# Editing a minibinder against the Sigma D regulator

Target, the Sigma D regulator from Gammaproteobacteria: MLESCKTAKERWGGVSEIIDRWLNERQALLVIYCKLSGLNAFDSEVDSEVLPEKIQAFCQILVDYISAGHFEVYEQLLKEGKEFNDGGLELAGKIYPKIQATTEMLLNFNDKFDTAAHCNELIDQFPSQLSVVGQALEERFTLEDQLIEVLHNAHKELVV

Starting binder, 63 residues: RRRRRSLRRALRIFLELMDRYRNGDFDRDIDRELFKELVDLLERNGFDSDTAQNFIEIFFEDR

A model of the two together, with the target as the first chain:
């Protein structure tokens, strides 16, 4: 098998780059969350047509981040954990259902604010819903960091 | 807009499949159709269409 001839560095060094790009997306998501949170707290004049557009932009970036996790990053981490077979997959099995629960909460937010019309209808709920999103994101990032630790970071020093 | 809606659908399908595999509630006819829809949505949105299968195989078959 040509793939089996590659060194671990050649096979798994790209995962570190995928993780780094994804964590940059996480930072971008956090910046937008904080901007929305600040508008909510200090500017009652902000809930015009501009606020629904900002909510929609946040919802798009949120879905992009969640999707990159489930459909790219987590699978790459699992592939690496499988190759090293050091107990990381068993720990991932305990962590992932909790990530899955936060995805459901974040999708519920996304569904509520899926159109400008719904943003306007539900604008009174927006501050409390944004707080729920923040709590879910904080938990999710902790869980995702644990996945990275057990599936990837534990192995970086073993790659030779 | 269309990308966000299709990705939300893909995420919902994936979560349902994960729950069904975890709980042992696999139904060949229902899961086949959901899985086909997921693959189409992943391809349309620029993801590797094999990602879902690979995830499920690693997560459930090696444990």
């Amino acid at each position: 098998m040509l793939e089996s001839c590659k060194t671990a560095k050649e096979r798994w060094g790209g995962v570190s780059e995928i993780i780094d790009r994804w964590l940059n997306e996480r930072q971008a998501l956090l910046v937008i969350y904080c901007k929305l949170s600040g508008l909510n707290a200090f500017d009652s004049e902000v809930d015009s047509e501009v606020l629904p557009e900002k909510i929609q932009a946040f919802c798009q970036i949120l879905v992009d981040y969640i999707s990159a996790g489930h459909f790219e990053v987590y699978e790459q981490l699992l592939k690496e954990g499988k190759e090293f077979n050091d107990g990381g997959l068993e720990l991932a099995g305990k962590i992932y259902p909790k990530i899955q629960a936060t995805t459901e909460m974040l999708l519920n937010f996304n569904d509520k604010f899926d159109t400008a019309a719904h943003c306007n209808e539900l604008i009174d709920q927006f501050p409390s819903q944004l707080s729920v999103v923040g709590q879910a994101l904080e938990e999710r990032f902790t869980l995702e960091d644990q996945l990275i630790e057990v599936l990837h970071n534990a192995h970086k020093e073993l790659v030779v | 807009r269309r990308r966000r809606r299709s990705l939300r659908r893909a995420l919902r399908i994936f979560l349902e499949l994960m729950d069904r595999y975890r709980n042992g509630d696999f139904d060949r006819d229902i899961d086949r159709e959901l899985f086909k829809e997921l693959v189409d949505l992943l391809e349309r949105n620029g993801f590797d269409s094999d990602t879902a299968q690979n995830f499920i195989e690693i997560f459930f078959e090696d444990r």

The site was a helical surface of the target, with hydrophobic residues such as Val63, Phe71, Leu78, Tyr96 and Leu107 among polar and acidic neighbours. The binder covered it mainly with helices 1 and 3, joined by residues from helix 2 and a loop. All structures and outcomes here were computed, and no affinity was measured.

Each round edited the running best and was compared with it. Edited positions always belong to the binder, and the residues they contact belong to the target.

## 1. Position 47

Changing Phe47 to Glu in the starting binder gave a large predicted loss. This loop phenylalanine had rested against the target's Ser67, Ala68 and Phe71, and without it the binder could not be placed with confidence. A negative charge probably suited this largely nonpolar patch poorly, especially with the target's Glu72 nearby.

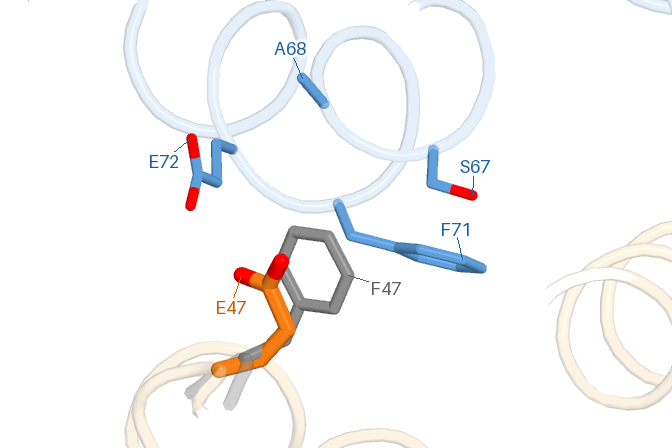
Phe47 to Glu near Ser67, Ala68, Phe71 and Glu72, with the old side chain in gray, the new one in orange and target residues in blue. These views use one predicted model apiece and draw its polar contacts as dashes; the discussion ignores those that don't recur across predictions.

## 2. Position 55

Phe55 to Ser, in helix 3, produced a large predicted loss. The ring had lain against the target's Tyr74, Glu75, Leu78 and Tyr96. Serine kept only the Glu75 contact and added a hydrogen bond to the backbone of Phe71, while binder Arg4, Asp19 and Thr51 each lost a hydrogen bond. Leaving Leu78 and Tyr96 may have cost more than the new bond returned.

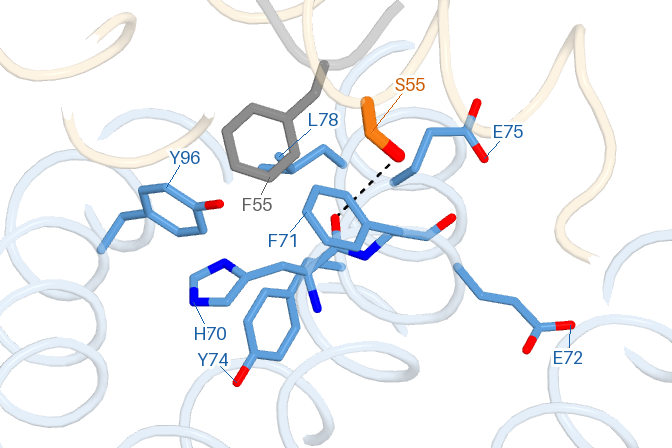
Phe55 to Ser, with target Phe71, Tyr74, Glu75, Leu78 and Tyr96.

## 3. Position 59

Replacing Phe59 with Met, late in helix 3, brought a predicted gain. Methionine kept the contacts with target Leu78 and Tyr96 but gave up those with Ala92 and Gly93. A flexible hydrophobic chain may have fitted more comfortably than a rigid ring, though the contacts alone did not explain the gain. This variant became the running best.

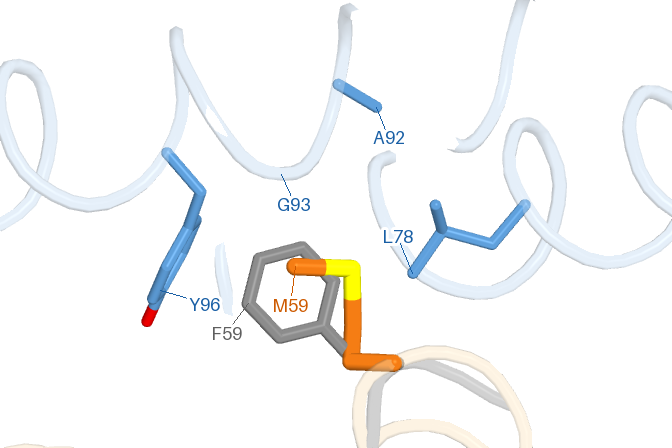
Phe59 to Met, with target Leu78, Ala92, Gly93 and Tyr96.

## 4. Positions 8, 12, 47 and 63

Arg8 to Ala, Arg12 to Val, Phe47 to Arg and Arg63 to Lys together gave a predicted loss. In helix 1, both arginines had formed salt bridges with target Asp111, and their short replacements only grazed the surface. Arg47 gained a salt bridge with Glu72 but left Ala68. Binder position 63, at the chain's end, made no lasting contact either way. No single edit could be blamed.

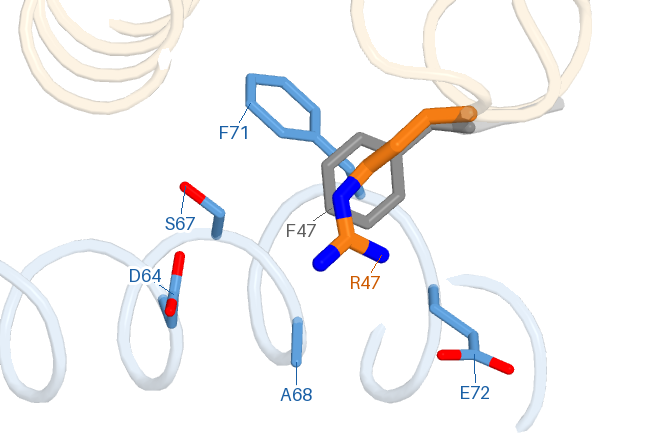
Phe47 to Arg, with target Ser67, Ala68, Phe71 and Glu72.

## 5. Position 47

A predicted loss followed the single edit Phe47 to Leu. Leucine still touched the target's Phe71 but no longer reached Ser67 or Ala68. Being hydrophobic was apparently not enough in this loop, where the broad ring covered more of the target helix.

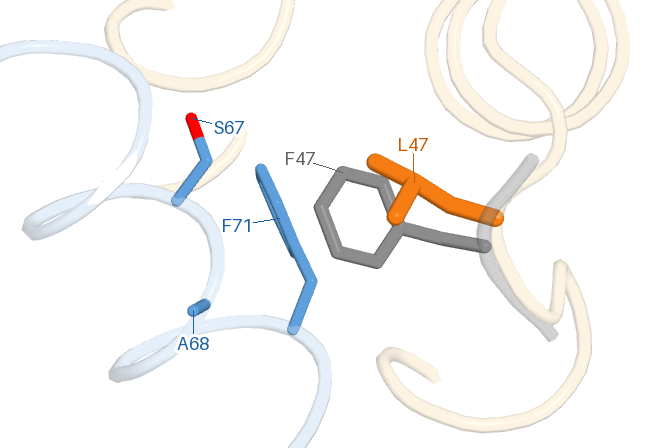
Phe47 to Leu, with target Ser67, Ala68 and Phe71.

## 6. Positions 4, 11, 18 and 54

Arg4, Leu11, Met18 and Asn54 all went to Tyr, and the predicted loss was large. No reliable binding arrangement emerged. In helix 1, Arg4 had hydrogen-bonded to target Gln56 and Asp114, Leu11 had nestled among Ile66, His70, Phe71 and Leu107, and Met18 had touched Tyr96. In helix 3, Asn54 had bonded to Glu75. Four bulky rings may have been more than the interface could hold.

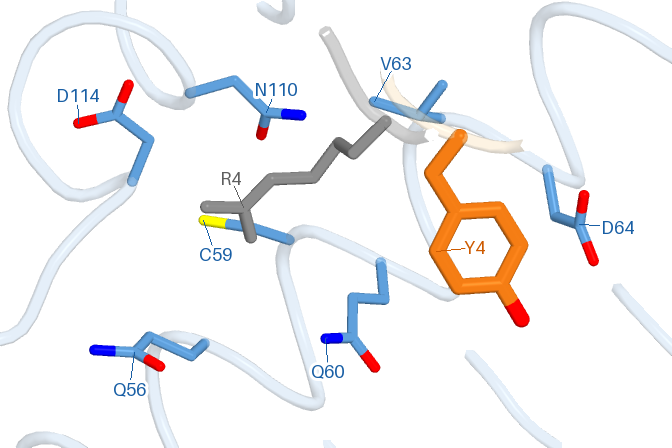
Arg4 to Tyr, with target Gln56, Cys59, Gln60, Val63 and Asp114.

## 7. Position 18

Met18 to Leu left predicted binding essentially unchanged. This similarly sized hydrophobic residue in helix 1 kept the contact with target Tyr96 and added Gln100, while binder Arg22 slipped off Pro97. The exchange seemed even, and the running best kept methionine.

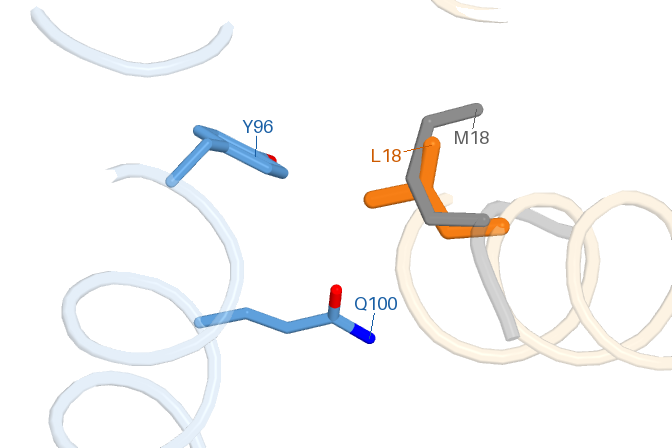
Met18 to Leu, with target Tyr96 and Gln100.

## 8. Positions 4, 18, 47 and 58

Combining Arg4 to Tyr, Met18 to Leu, Phe47 to Met and Ile58 to Thr led to a large predicted loss. Tyr4 stayed against target Cys59, Gln60 and Val63 without arginine's hydrogen bonds. Leu18 touched Gln100 instead of Tyr96, and Met47 only brushed Phe71. In helix 3, Thr58 made hydrogen bonds to Glu75 and Lys82 but lost isoleucine's contacts with Leu78 and Leu89. Thinner hydrophobic packing in several places was a plausible cause.

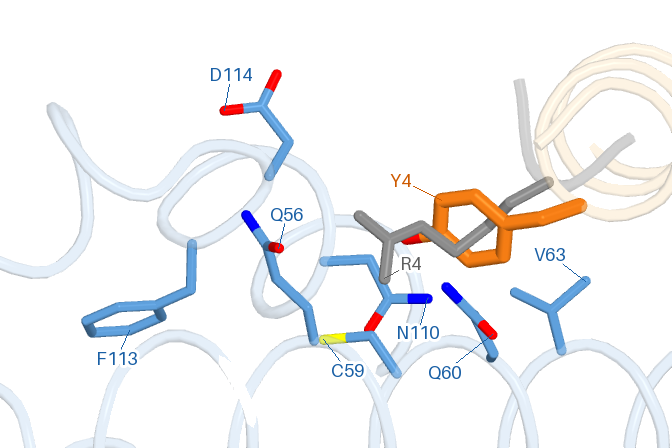
Arg4 to Tyr, with target Gln56, Cys59, Gln60, Val63 and Asp114.

## 9. Positions 8, 11, 14 and 22

Arg8 to Lys, Leu11 to Phe, Phe14 to Ile and Arg22 to Val, all in helix 1, caused a large predicted loss. The binder's placement became too uncertain to assign contacts. Leu11 and Phe14 had jointly covered target His70 and Phe71, so reshaping both may have spoiled that fit. However, Arg8's salt bridges and Arg22's hydrogen bond to Gln100 were also at stake.

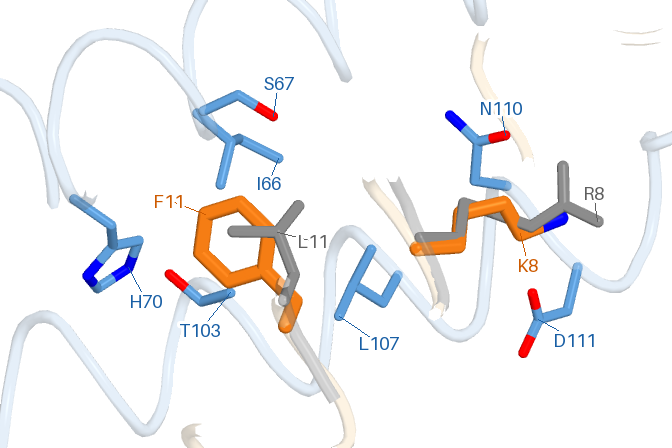
Leu11 to Phe and Arg8 to Lys, laid onto the earlier design's pose, with target Ile66, His70, Leu107, Asn110 and Asp111.

## 10. Positions 10, 42, 62 and 63

The outcome of Ala10 to Gly, Leu42 to Ala, Asp62 to Pro and Arg63 to Met was a predicted loss. Ala10 in helix 1 and Leu42 in helix 2 had both flanked the target's Phe71. Glycine hardly reached it, and Ala42 fell short. The two tail positions had no persistent contacts before or after. Uncovering Phe71 may have mattered, and glycine also tends to destabilize helices.

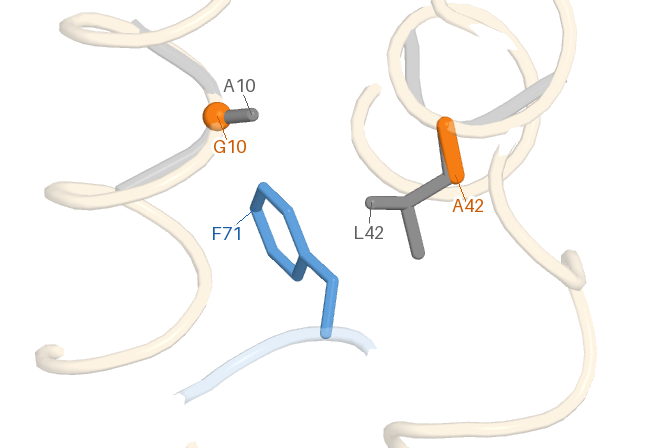
Ala10 to Gly and Leu42 to Ala, with target Phe71.

## 11. Position 4

With Arg4 changed to Asn, predicted binding held level. Arginine's hydrogen bonds to target Gln56 and Asp114 gave way to bonds with Cys59, Gln60 and Asn110. The start of helix 1 thus appeared to accept a shorter, neutral side chain that found its own polar partners. Arginine stayed in the running best.

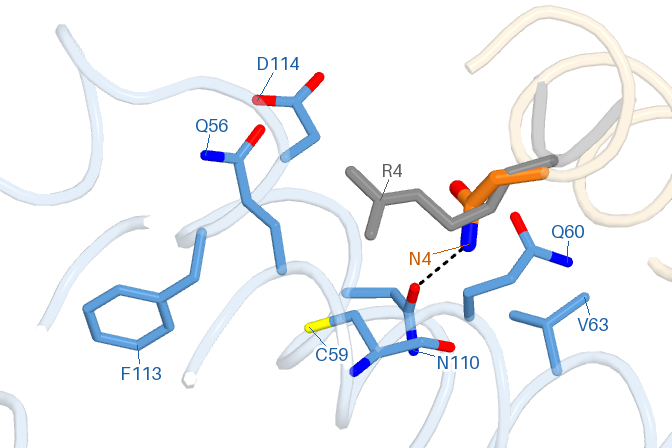
Arg4 to Asn, with target Gln56, Cys59, Gln60, Asn110 and Asp114.

## 12. Positions 11, 14, 15 and 18

Leu11 to Val, Phe14 to His, Leu15 to Val and Met18 to Ser added up to a large predicted loss. Along this face of helix 1, Val11 and His14 kept their predecessors' partners. Val15 retained target Thr103 but lost Gln100, and Ser18 scarcely touched Tyr96 or Gln100. Smaller or more polar side chains probably buried less hydrophobic surface, and a new salt bridge from binder Arg12 to target Glu104 did not compensate.

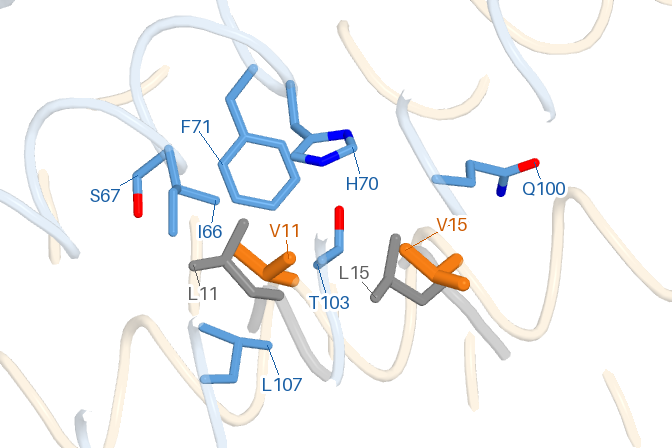
Leu11 to Val and Leu15 to Val, with target Ile66, His70, Phe71, Gln100, Thr103 and Leu107.

## 13. Positions 8, 15, 22 and 55

A large predicted loss came from Arg8 to Ile, Leu15 to Tyr, Arg22 to Tyr and Phe55 to Tyr. Ile8 kept target Val63 and Leu107 but lost the polar contacts. Tyr15 left Thr103 and bonded to Glu104, Tyr22 lay against Tyr96 and Pro97, and Tyr55 lost Tyr74. Hydrogen bonds from binder positions 15, 19 and 22 to target Gln100 all disappeared, which may have loosened that end of helix 1.

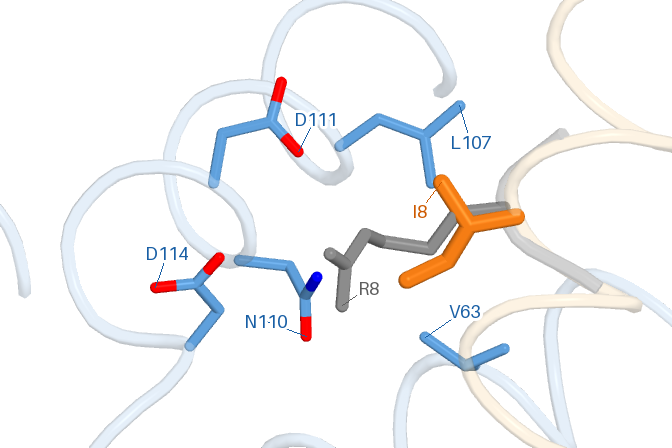
Arg8 to Ile, with target Val63, Leu107, Asn110, Asp111 and Asp114.

## 14. Positions 4, 15, 47 and 55

Arg4 to Asn, Leu15 to Arg, Phe47 to Arg and Phe55 to Ala resulted in a large predicted loss. Asn4 again bonded to target Cys59 and Asn110. Arg15 and Arg47 formed salt bridges with Glu104 and Glu72 but left Thr103 and Phe71, respectively. Ala55 lost Tyr74 and Tyr96 and only skimmed Leu78. The hydrogen bonds to Gln100 vanished too. New charge pairs seemed a poor substitute for the lost packing.

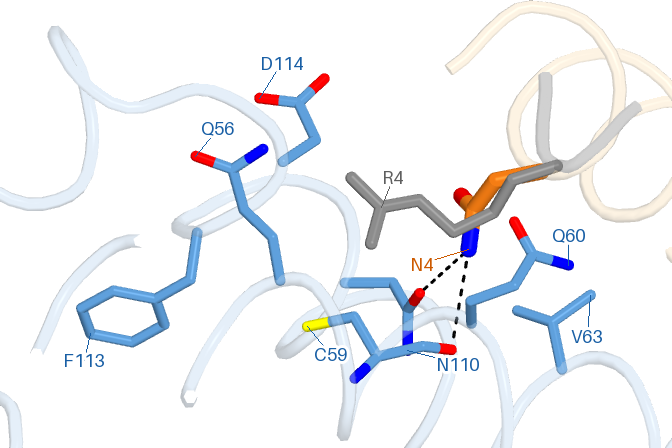
Arg4 to Asn, with target Gln56, Cys59, Val63, Asn110 and Asp114.

## 15. Positions 4, 12, 22 and 51

Arg4 to Asn, Arg12 to Tyr, Arg22 to Trp and Thr51 to Arg made no clear difference to predicted binding. Asn4 bonded as in round 11. Tyr12 kept target Leu107 and replaced the Asp111 salt bridge with a hydrogen bond, while Trp22 lay on Gly93 and Pro97. In helix 3, Arg51 left Phe71 and paired with Glu75, but sat near the like-charged Lys79. These trades may have balanced out, and none was carried forward.

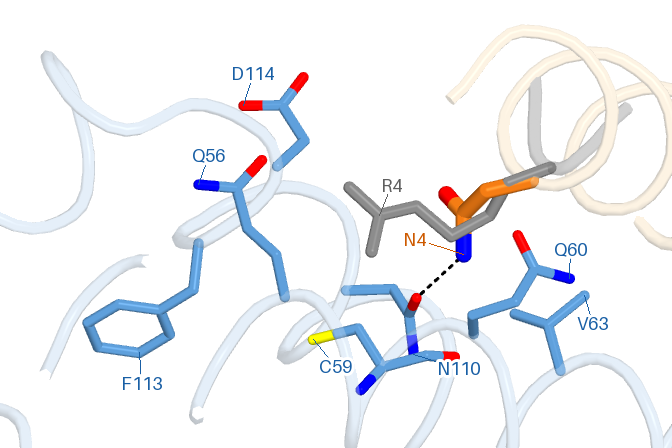
Arg4 to Asn, with target Cys59, Gln60 and Asn110.

## 16. Positions 8, 18, 51 and 55

Arg8 to Val, Met18 to Leu, Thr51 to Ala and Phe55 to Thr yielded a predicted gain. Val8 kept target Val63 and Leu107 while giving up the bonds to Asn110, Asp111 and Asp114. Leu18 touched Tyr96 and Gln100. Ala51 stayed against Phe71 and Glu75 without threonine's hydrogen bond. Thr55 lost Tyr74 but, unlike serine in round 2, held both Leu78 and Tyr96.

Compact side chains may have let the helices settle better, but the contacts offered no clear explanation, and no edit could be credited alone. All four entered the running best.

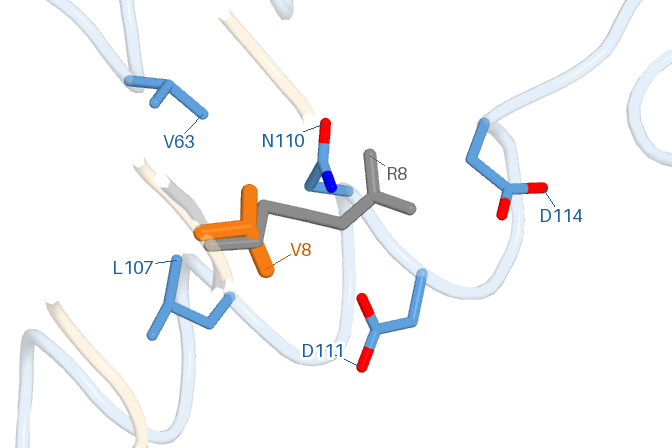
Arg8 to Val, with target Val63, Leu107, Asn110, Asp111 and Asp114.

## 17. Positions 4, 12, 18 and 51

Making Arg4 to Tyr, Arg12 to Lys, Leu18 to Ala and Ala51 to Asp gave a large predicted loss. Tyr4 bonded to target Asn110 instead of Gln56. Lys12 kept the Asp111 salt bridge but lost Leu107 and Asn108, and Ala18 no longer reached Tyr96. Asp51 left Phe71 and paired with Lys79, but brought its negative charge close to Glu75. Reduced packing and charge repulsion may both have contributed, so the running best stood.

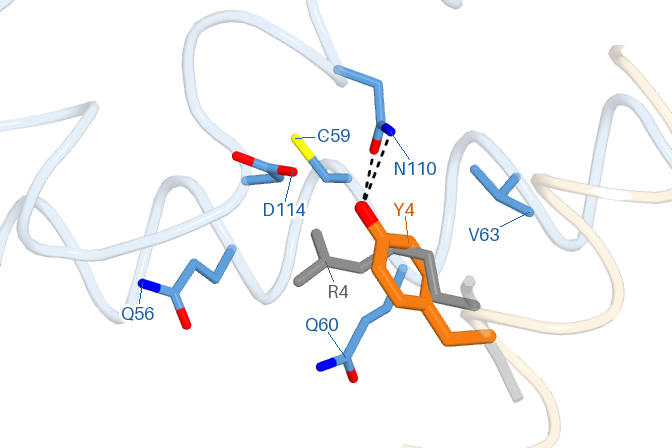
Arg4 to Tyr, with target Gln56, Cys59, Gln60, Val63 and Asn110.

## The best design

The best design overall came from round 16. It carried Arg8 to Val, Met18 to Leu, Thr51 to Ala, Phe55 to Thr and Phe59 to Met, with a predicted gain over the start and a confidently modelled interface.

Final binder: RRRRRSLVRALRIFLELLDRYRNGDFDRDIDRELFKELVDLLERNGFDSDAAQNTIEIMFEDR

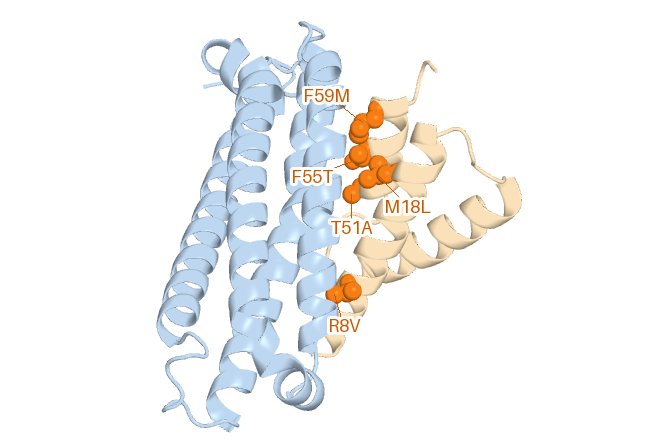
The final complex, with the target in pale blue, the binder in pale orange and side chains that differ from the start as orange spheres.

## What the target wants from a binder

The predictions favored hydrophobic cover around the target's Phe71, supplied by binder Ala10, Leu11, Phe14, Leu42 and Phe47. The evidence was most direct for Phe47, where both single replacements gave predicted losses. Further along, they favored Leu15 against target Thr103, and methionine or leucine at binder position 18 against Tyr96. In helix 3, Thr55, Ile58 and Met59 covered the target's Leu78, and a side chain at 55 that also reached Tyr96 appeared more important than an aromatic ring.

The edges were more permissive. Binder position 4 accepted arginine or asparagine as a hydrogen-bonding side chain. In combination with other edits, position 8 accepted valine, 12 tyrosine, 22 tryptophan and 51 alanine or arginine. The hydrogen bond from binder Asp19 to target Gln100 looked worth preserving, since it disappeared in several large predicted losses.

The predictions argued against glutamate or leucine at binder position 47, serine at 55, and trading hydrophobic packing for salt bridges. Tyrosine at 4, changes at 11, 14 and 15, and very small residues at 18 appeared only in large predicted losses, although always alongside other edits.